Target, a carboxymuconolactone decarboxylase-like domain-containing protein from Euryarchaeota: MAEKTVPGKTTREQFEERLAQIVEKGADLTAEEWMQSIEQEYGRVPLIFKRMGERPEVLISHLLYKGTVAQTSPLDPKYVELISLAVGAALKCPHCTGYHMQAALRMGASREEVLEVILLSGMISNSSVLANAYRIVDEKLERCIPCETERMAEPKGVPKKGVAARREVAKKEQRP

Starting nanobody, numbered sequentially along the chain: EVQLVESGGGLVQAGGSLRLSCVASGITISNDLMAWYRQPPGNERDWVATIFGEYINYADSVKGRFTVSRDNAKNTLYLQMNSLEPEDTATYYCWDMFRLIWGQGTLVTVSS

The two are predicted to dock like this:
């Protein structure tokens, strides 16, 4: 419950406070300290952060974005991590999947919830594959030159119950 | 001068209780995603508990024995530890996950 009625600073004010402290400390020292904090959490600095840290402003921007999304989210932390897990699985990122699985468990997700989210990620990925493939196949089957004479036998513009939306709706469904 | 400072550690007999404090200065930790970690001697840091707003979750090994709370007026995070066991011996750290700041730690030793 991240409400403004809580005594103390708002989430916006806390964010602005953090920005001011980064500016005061400077990018080099901030990035160095943040990488040390990450090392203490993970046991080592992940390669991605090590490479980003070669440009301190890049690492700081990345970690600020991640932290701000989590800090200001209206979602329960458990769901933030479970959704991130689903995205990592769908994108086939083993690191993202492993990290967010552990984070979800720490936020109170059950083993069953973790496994369910993986199934949901697969379900949507499968639907995407089938929808795209069927759209292409359906278009090809109906637009062959011999098949066009069959299609011209049906009057255009006459409403058809349950059938007429196929082609025009399918184009709408191809949104990327 | 931004820092988290833990206190309240010490030597305690098994079955006893301690209350740890984490006082923040130079920042306001209200509504921050915060956690308690502990590092047993010779081991890596282990997650103990997380607090974010009213959401609180605990590691299975401490659930029912440890309680996290926050006093926003004092800018302080607490860890109440009851029914302590020798396995709870560790240096306890306060962790602000949003700001990526660790405290310096406070040692808790539980004697059998």
């Amino acid at each position: 419950m991240a409400e403004k009625t809580v005594p103390g600073k708002t989430t916006r004010e806390q964010f602005e406070e953090r920005l001011a402290q980064i500016v005061e400390k400077g990018a080099d020292l901030t990035a160095e300290e943040w990488m040390q904090s990450i090392e203490q959490e993970y046991g080592r600095v992940p390669l991605i952060f090590k490479r980003m840290g070669e440009r301190p402003e890049v690492l700081i921007s990345h970690l600020l974005y991640k932290g701000t999304v989590a800090q200001t989210s209206p979602l329960d932390p458990k769901y933030v991590e479970l959704i991130s897990l689903a995205v990592g699985a769908a994108l086939k990122c083993p690191h993202c999947t492993g990290y967010h699985m552990q984070a979800a468990l720490r936020m109170g997700a059950s083993r069953e919830e973790v496994l369910e989210v993986i199934l949901l990620s697969g379900m949507i990925s499968n639907s995407s594959v089938l929808a795209n493939a069927y759209r292409i196949v359906d278009e090809k089957l109906e637009r062959c030159i011999p098949c066009e004479t069959e299609r011209m036998a049906e009057p255009k513009g006459v409403p058809k119950k349950g059938v007429a939306a196929r082609r025009e709706v399918a184009k709408k469904e191809q949104r990327p | 001068e931004v820092q988290l400072v833990e206190s309240g550690g010490g030597l305690v007999q098994a079955g006893g209780s301690l209350r740890l404090s984490c006082v923040a200065s130079g920042i306001t930790i209200s509504n921050d995603l915060m956690a308690w970690y502990r590092q047993p001697p010779g081991n890596e840091r282990d997650w103990v508990a997380t607090i974010f707003g009213e959401y609180i979750n605990y590691a299975d090994s401490v659930k029912g024995r440890f309680t996290v709370s926050r006093d926003n007026a004092k800018n302080t995070l607490y860890l109440q530890m009851n029914s302590l066991e020798p396995e709870d011996t560790a240096t306890y750290y306060c962790w602000d996950m949003f700001r990526l700041i660790w405290g310096q730690g406070t040692l808790v030793t539980v004697s059998s």

The site was largely helical. The nanobody's CDR1 lay against target Gln14 and Gln71, CDR2 against Pro77 and Met107, and CDR3 against Arg18, Trp34 and Ser37. All structures and binding changes here were computed, not measured.

## Step 1: N57K

Binder Asn57, in CDR2, hydrogen-bonded to the backbone of target Arg106 and rested against Met107. Predicted recognition of the target was far poorer in the N57K variant than in the starting design. No reliable pose emerged. Lysine may have been too long, or repelled by Arg106.

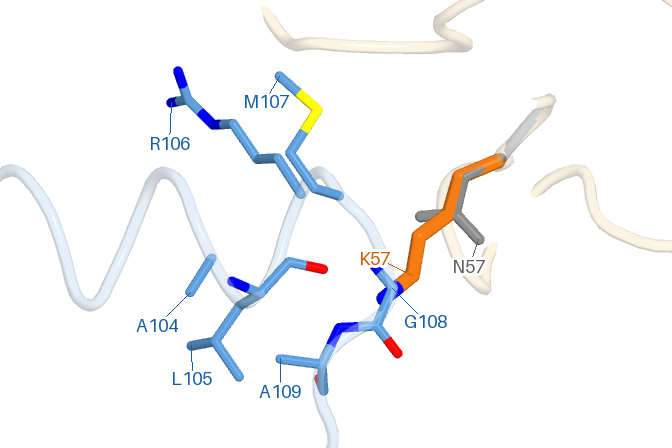
N57K overlaid on the earlier pose near target Arg106 and Met107, with the old side chain gray, the new one orange and the target blue. Here and below, any dashes link polar atoms that lie close in one sampled model; only those that persist from model to model count as bonds in the text.

## Step 2: D32Y/E54D

Binder Asp32, in CDR1, hydrogen-bonded to target Gln14 and Gln71; Glu54, in CDR2, had no stable contact. In terms of predicted binding, D32Y/E54D was a step backward. The pose was uncertain, and neither mutation could be blamed separately.

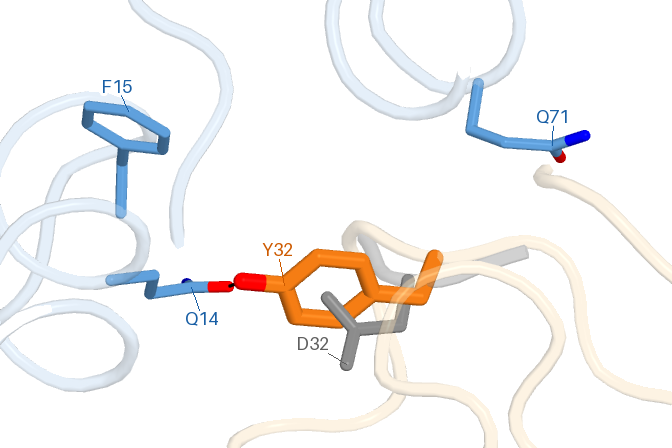
D32Y beside target Gln14, Phe15 and Gln71.

## Step 3: Y55H

Binder Tyr55, in CDR2, lay against target Pro77 and Met107 and hydrogen-bonded to the backbone of Met107 and Gly108. Y55H made no appreciable difference to modelled complex formation and was not kept. Histidine bonded to target Asp76 instead, while binder Asn57 picked up the Met107 backbone, perhaps compensating.

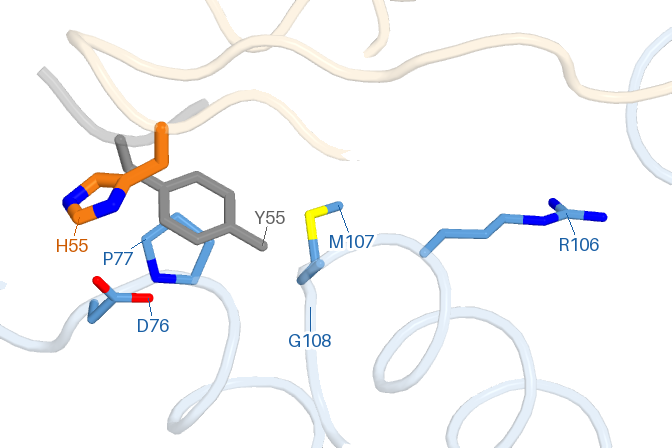
Y55H near target Asp76, Pro77 and Met107.

## Step 4: L100V

Binder Leu100, in CDR3, nestled against target Trp34 and Leu63, its backbone bonded to Ser37. The L100V variant's predicted affinity sank far below that of the starting design. It had no dependable pose; the shorter valine may have failed to reach the hydrophobic patch.

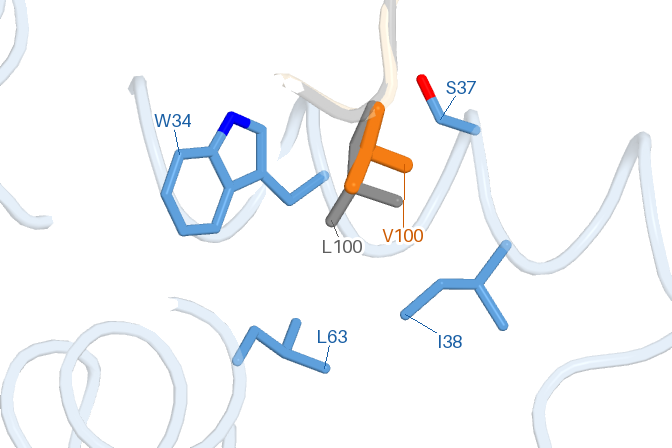
L100V overlaid on the earlier pose near target Trp34, Ser37 and Leu63.

## Step 5: L33A

Binder Leu33, in CDR1, touched target Met107 and made a backbone hydrogen bond to Gln71. Predicted recognition improved in the L33A variant, which became the best design so far. Alanine made no lasting contact, and binder Asn57 gained a bond to the backbone of target Leu105. The contacts did not clearly explain the gain, though removing bulk may have eased crowding.

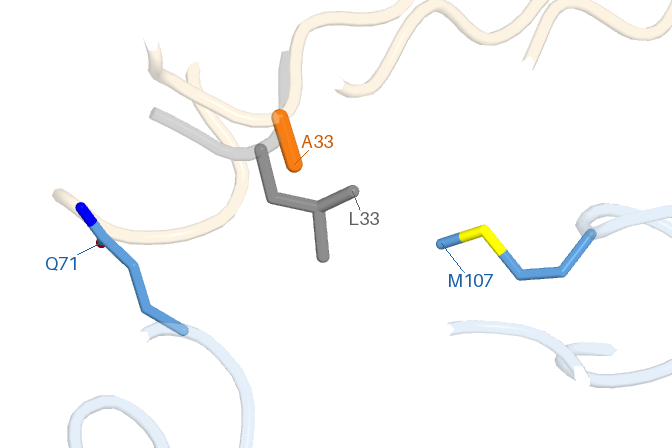
L33A near target Gln71 and Met107.

## Step 6: Y55L

With Ala33 in place, binder Tyr55 had no consistent target contact. For predicted binding, Y55L was a large step backward from the best design so far. No trustworthy pose was found, and lost contacts could not explain this. Since histidine had been tolerated, the position may need a flat or polar side chain.

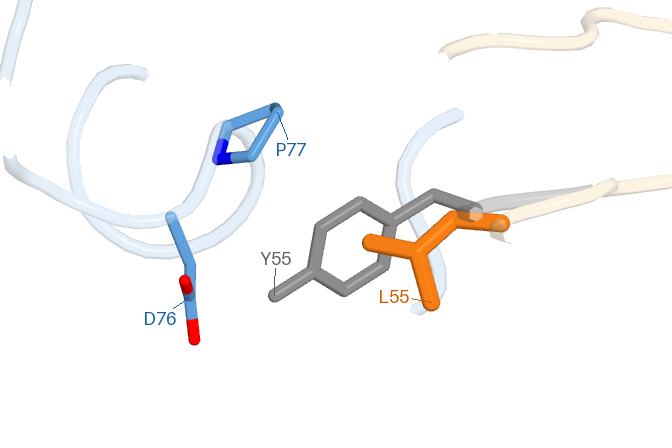
Y55L overlaid on the earlier pose near target Asp76 and Pro77.

## Step 7: F98W

Binder Phe98, in CDR3, sat against target Gly67 and Gln71, its backbone bonded to Arg18. F98W brought a gain in modelled complex formation and was carried forward. Tryptophan kept those contacts and also pressed against target Gln14, Phe15 and Arg18, while the backbones of binder Asn31 and Ala33 bonded to Gln71. The larger ring probably filled the space between the helices better.

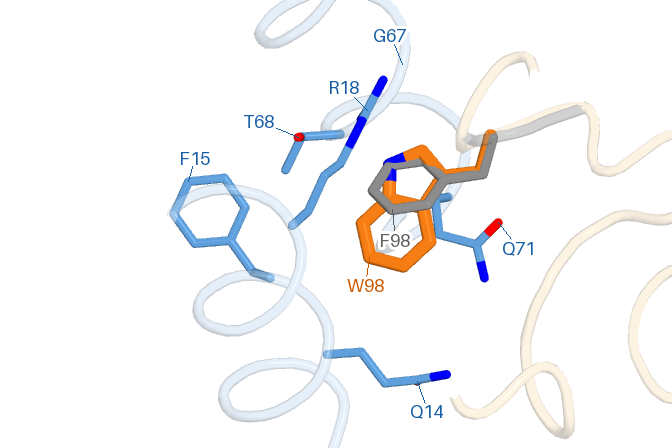
F98W among target Gln14, Phe15, Arg18 and Gln71.

## Step 8: D32P

Binder Asp32 now hydrogen-bonded to target Gln14. The D32P variant's predicted affinity fell below that of the best design so far. Proline only grazed Gln14, and binder Thr28 and Asn31 lost contacts with target Lys9 and Gln71, respectively. Its rigid, nonpolar ring probably suited this polar patch poorly.

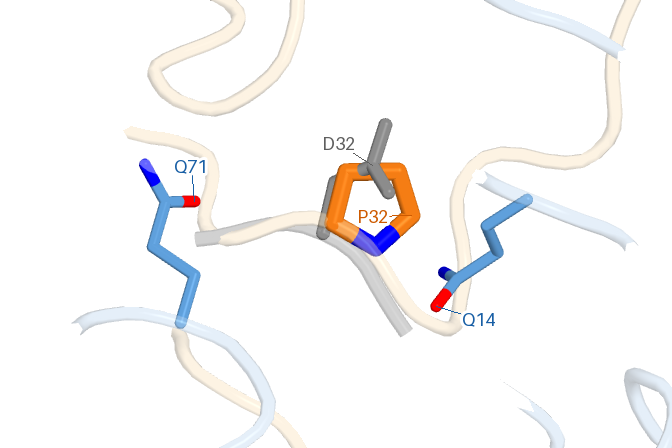
D32P near target Gln14 and Gln71.

## Step 9: L100F

Binder Leu100 still touched target Trp34 and bonded to Ser37. Predicted recognition was poorer in the L100F variant. Phenylalanine additionally reached target Ile38 and Leu63, but binder Ala33 lost its bond to Gln71 and Trp98 lost touch with Gln14. Extra bulk here may have shifted the nanobody at a cost elsewhere.

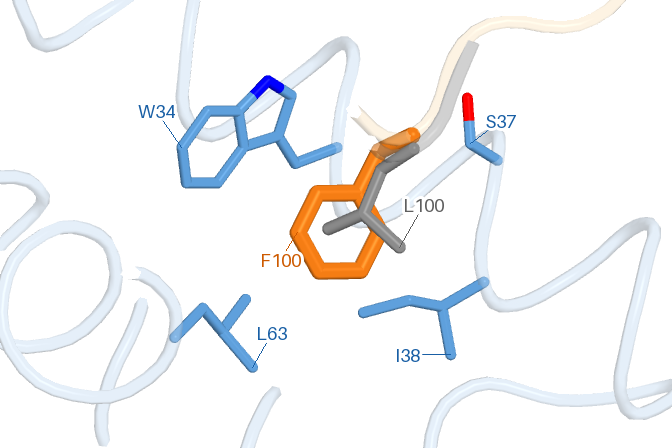
L100F against target Trp34, Ile38 and Leu63.

## Step 10: G53R

Binder Gly53, in CDR2, made no persistent contact. In terms of predicted binding, G53R was an improvement, and it was kept. Arginine hydrogen-bonded to the backbone of target Gln71, and binder Asn57 traded its bond to the Arg106 backbone for one to Met107. The long hydrogen-bond donor probably bridged a gap that glycine left empty.

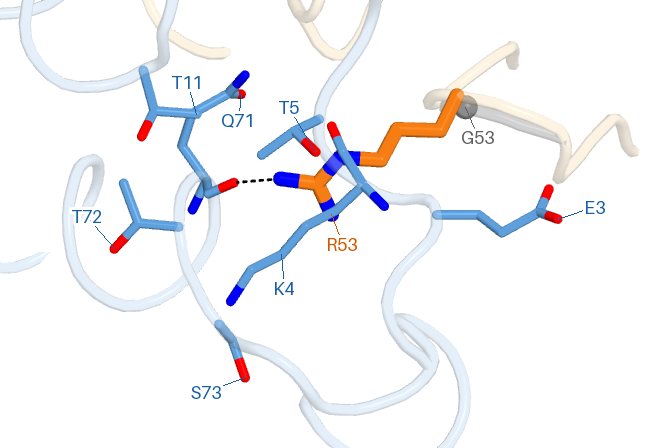
G53R near target Gln71, Thr72 and Ser73.

## Step 11: D32R/R99N

Binder Asp32 bonded to target Gln14, and Arg99, in CDR3, formed a salt bridge with target Glu17. Together, D32R/R99N gave a gain in modelled complex formation and became the best design so far. Arg32 both bonded to and lay along Gln14, and reached the Gln71 backbone. Asn99 gave up the salt bridge and only brushed the target, while binder Thr28 bonded to Glu17 and Trp95 to target Glu41. Arginine's reach may have helped, but neither mutation was tried alone.

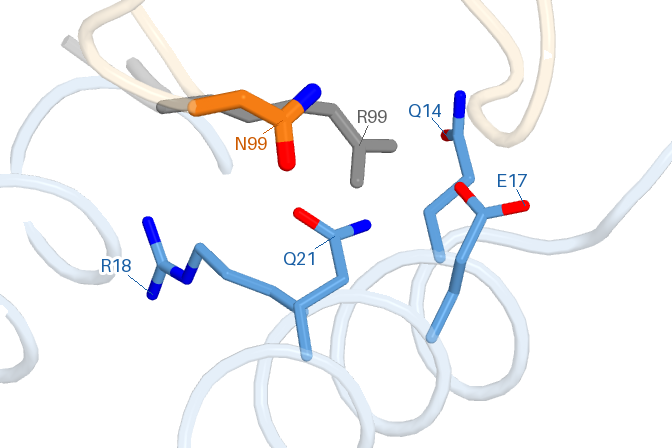
R99N near target Glu17, Arg18 and Gln21.

## Step 12: W98H/L100F

Binder Trp98 contacted target Phe15, Arg18, Thr68, Gln71 and Thr72, while Leu100 held Trp34 and Ser37. The W98H/L100F variant's predicted affinity dropped far below that of the best design so far. No credible pose remained. L100F had already been unfavorable, and a smaller, more polar ring at 98 may have compounded the loss.

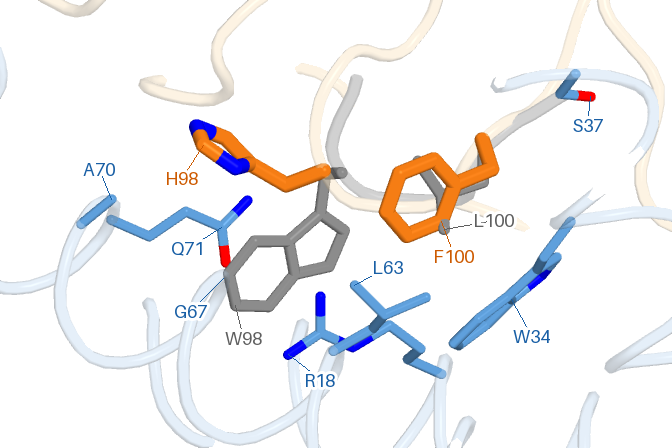
W98H/L100F near target Arg18, Trp34 and Gln71.

## Step 13: R32N/W98F

Binder Arg32 spanned target Gln14 and the Gln71 backbone, with Trp98 lodged beside Phe15. Predicted recognition was poorer in the R32N/W98F variant. Asn32 bonded to both glutamines but no longer lay along Gln14, and Phe98 lacked the contacts with Phe15, Thr68 and Thr72. Either reduction in size could have contributed.

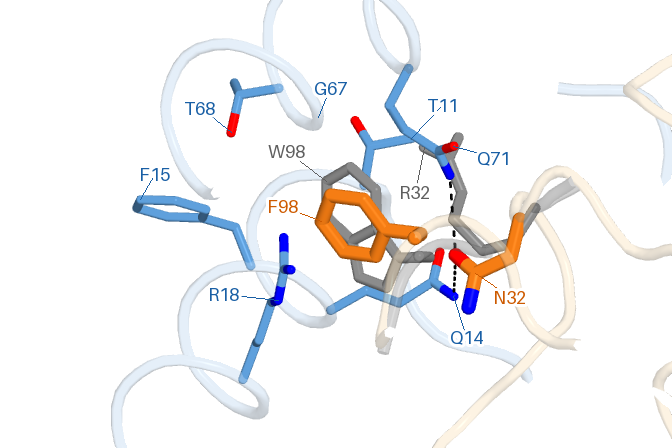
R32N/W98F near target Gln14, Phe15 and Gln71.

## Step 14: R32T/A33L

Binder Arg32 engaged target Gln14 and Gln71, and the Ala33 backbone also bonded to Gln71. For predicted binding, R32T/A33L was a large step backward. Threonine scarcely reached Gln14, and Leu33 leaned on Gln71 and Met107 without the backbone bond. Lost reach and renewed crowding were both plausible causes.

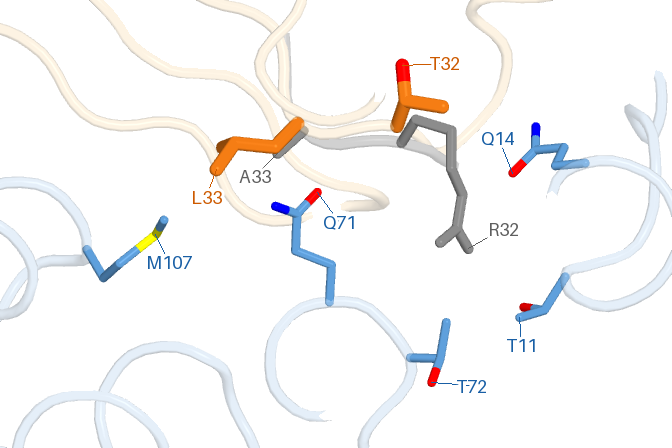
R32T/A33L near target Gln14, Gln71 and Met107.

## Step 15: L100P

Binder Leu100 met target Trp34 with its side chain and Ser37 with its backbone. L100P caused a large loss in modelled complex formation. The pose was unresolved. Proline lacks a backbone NH and leucine's reach, so it may have disrupted both interactions.

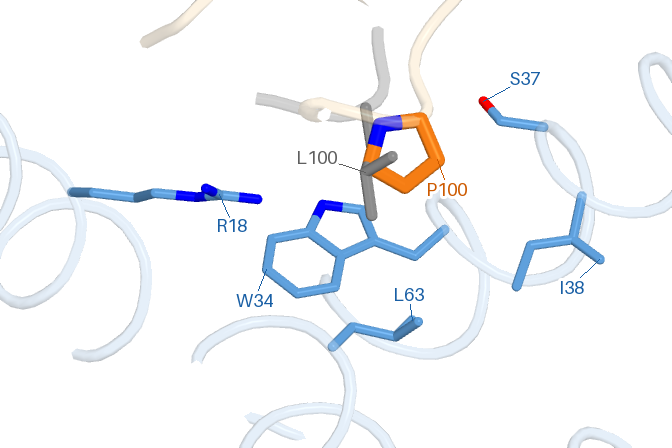
L100P near target Trp34, Ser37 and Leu63.

## Step 16: R53I

Binder Arg53 now hydrogen-bonded to the backbone of target Ser73 and Leu75. The R53I variant's predicted affinity fell far below that of the best design so far. No convincing pose appeared. Isoleucine's side chain cannot make those bonds, and its branching may have strained a turn that originally held glycine.

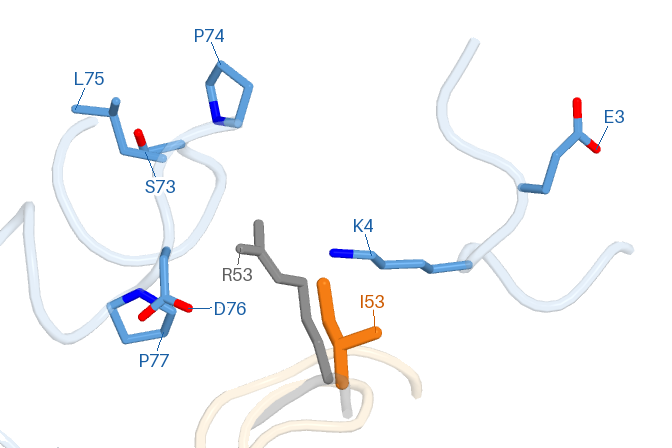
R53I beside target Ser73, Pro74 and Leu75.

## Step 17: R32N

Binder Arg32 ran along target Gln14, bonding to it and to the Gln71 backbone. Predicted recognition was poorer with R32N alone. Asparagine kept only the Gln14 bond, and binder Trp95 lost its bond to target Glu41. This suggested that arginine's length mattered as well as its polarity.

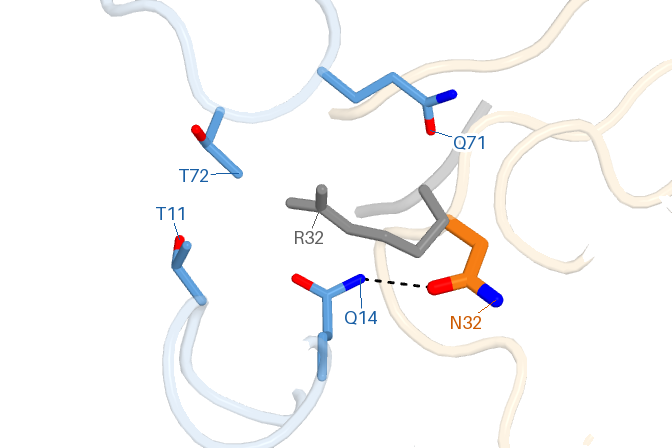
R32N near target Gln14 and Gln71.

## Step 18: F52K

Binder Phe52, in CDR2, rested against target Gln71 and Pro77. In terms of predicted binding, F52K was a large step backward. Lysine kept those contacts and bonded to the backbone of target Ala70 and Gln71, but binder Arg32 and Ala33 lost their bonds to Gln71. It may have competed with CDR1 while providing a poorer surface than the flat ring.

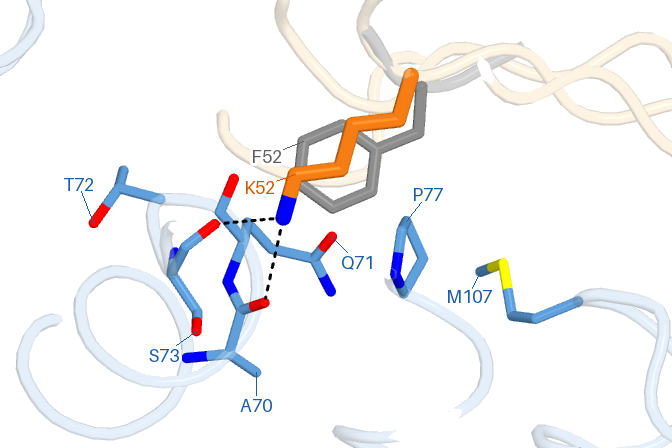
F52K near target Ala70, Gln71 and Pro77.

## The final design

The best design overall came from step 11 and carried D32R/L33A/G53R/F98W/R99N. It was predicted to bind far better than the start, with moderate confidence in the modelled interface.

Final sequence: EVQLVESGGGLVQAGGSLRLSCVASGITISNRAMAWYRQPPGNERDWVATIFREYINYADSVKGRFTVSRDNAKNTLYLQMNSLEPEDTATYYCWDMWNLIWGQGTLVTVSS

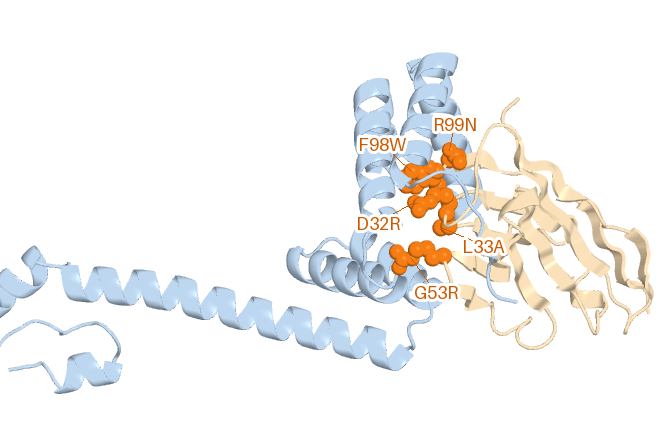
The final complex, with the target pale blue, the binder pale orange and the mutated side chains as orange spheres.

## What this target wants

The predictions favored a binder gathered around target Gln71: a large aromatic at 98 reaching Phe15 and Arg18, a long hydrogen-bond donor at 32 spanning Gln14 and Gln71, a small residue at 33, and phenylalanine at 52 against Pro77. Arginine at 53 suited the backbone of the Ser73–Leu75 loop, and leucine at 100 suited Trp34. Asn57 was best retained beside Arg106 and Met107, while 55 accepted tyrosine or histidine. Binder Trp95 and Trp102 covered target Ser37 and Glu41 but were never varied. The salt bridge from position 99 appeared dispensable, at least alongside Arg32.

The predictions argued against lysine at 52 or 57, isoleucine at 53, leucine at 55, proline or asparagine at 32, and valine, phenylalanine or proline at 100. They also disfavored added local contacts that came at the expense of CDR1's hold on target Gln71.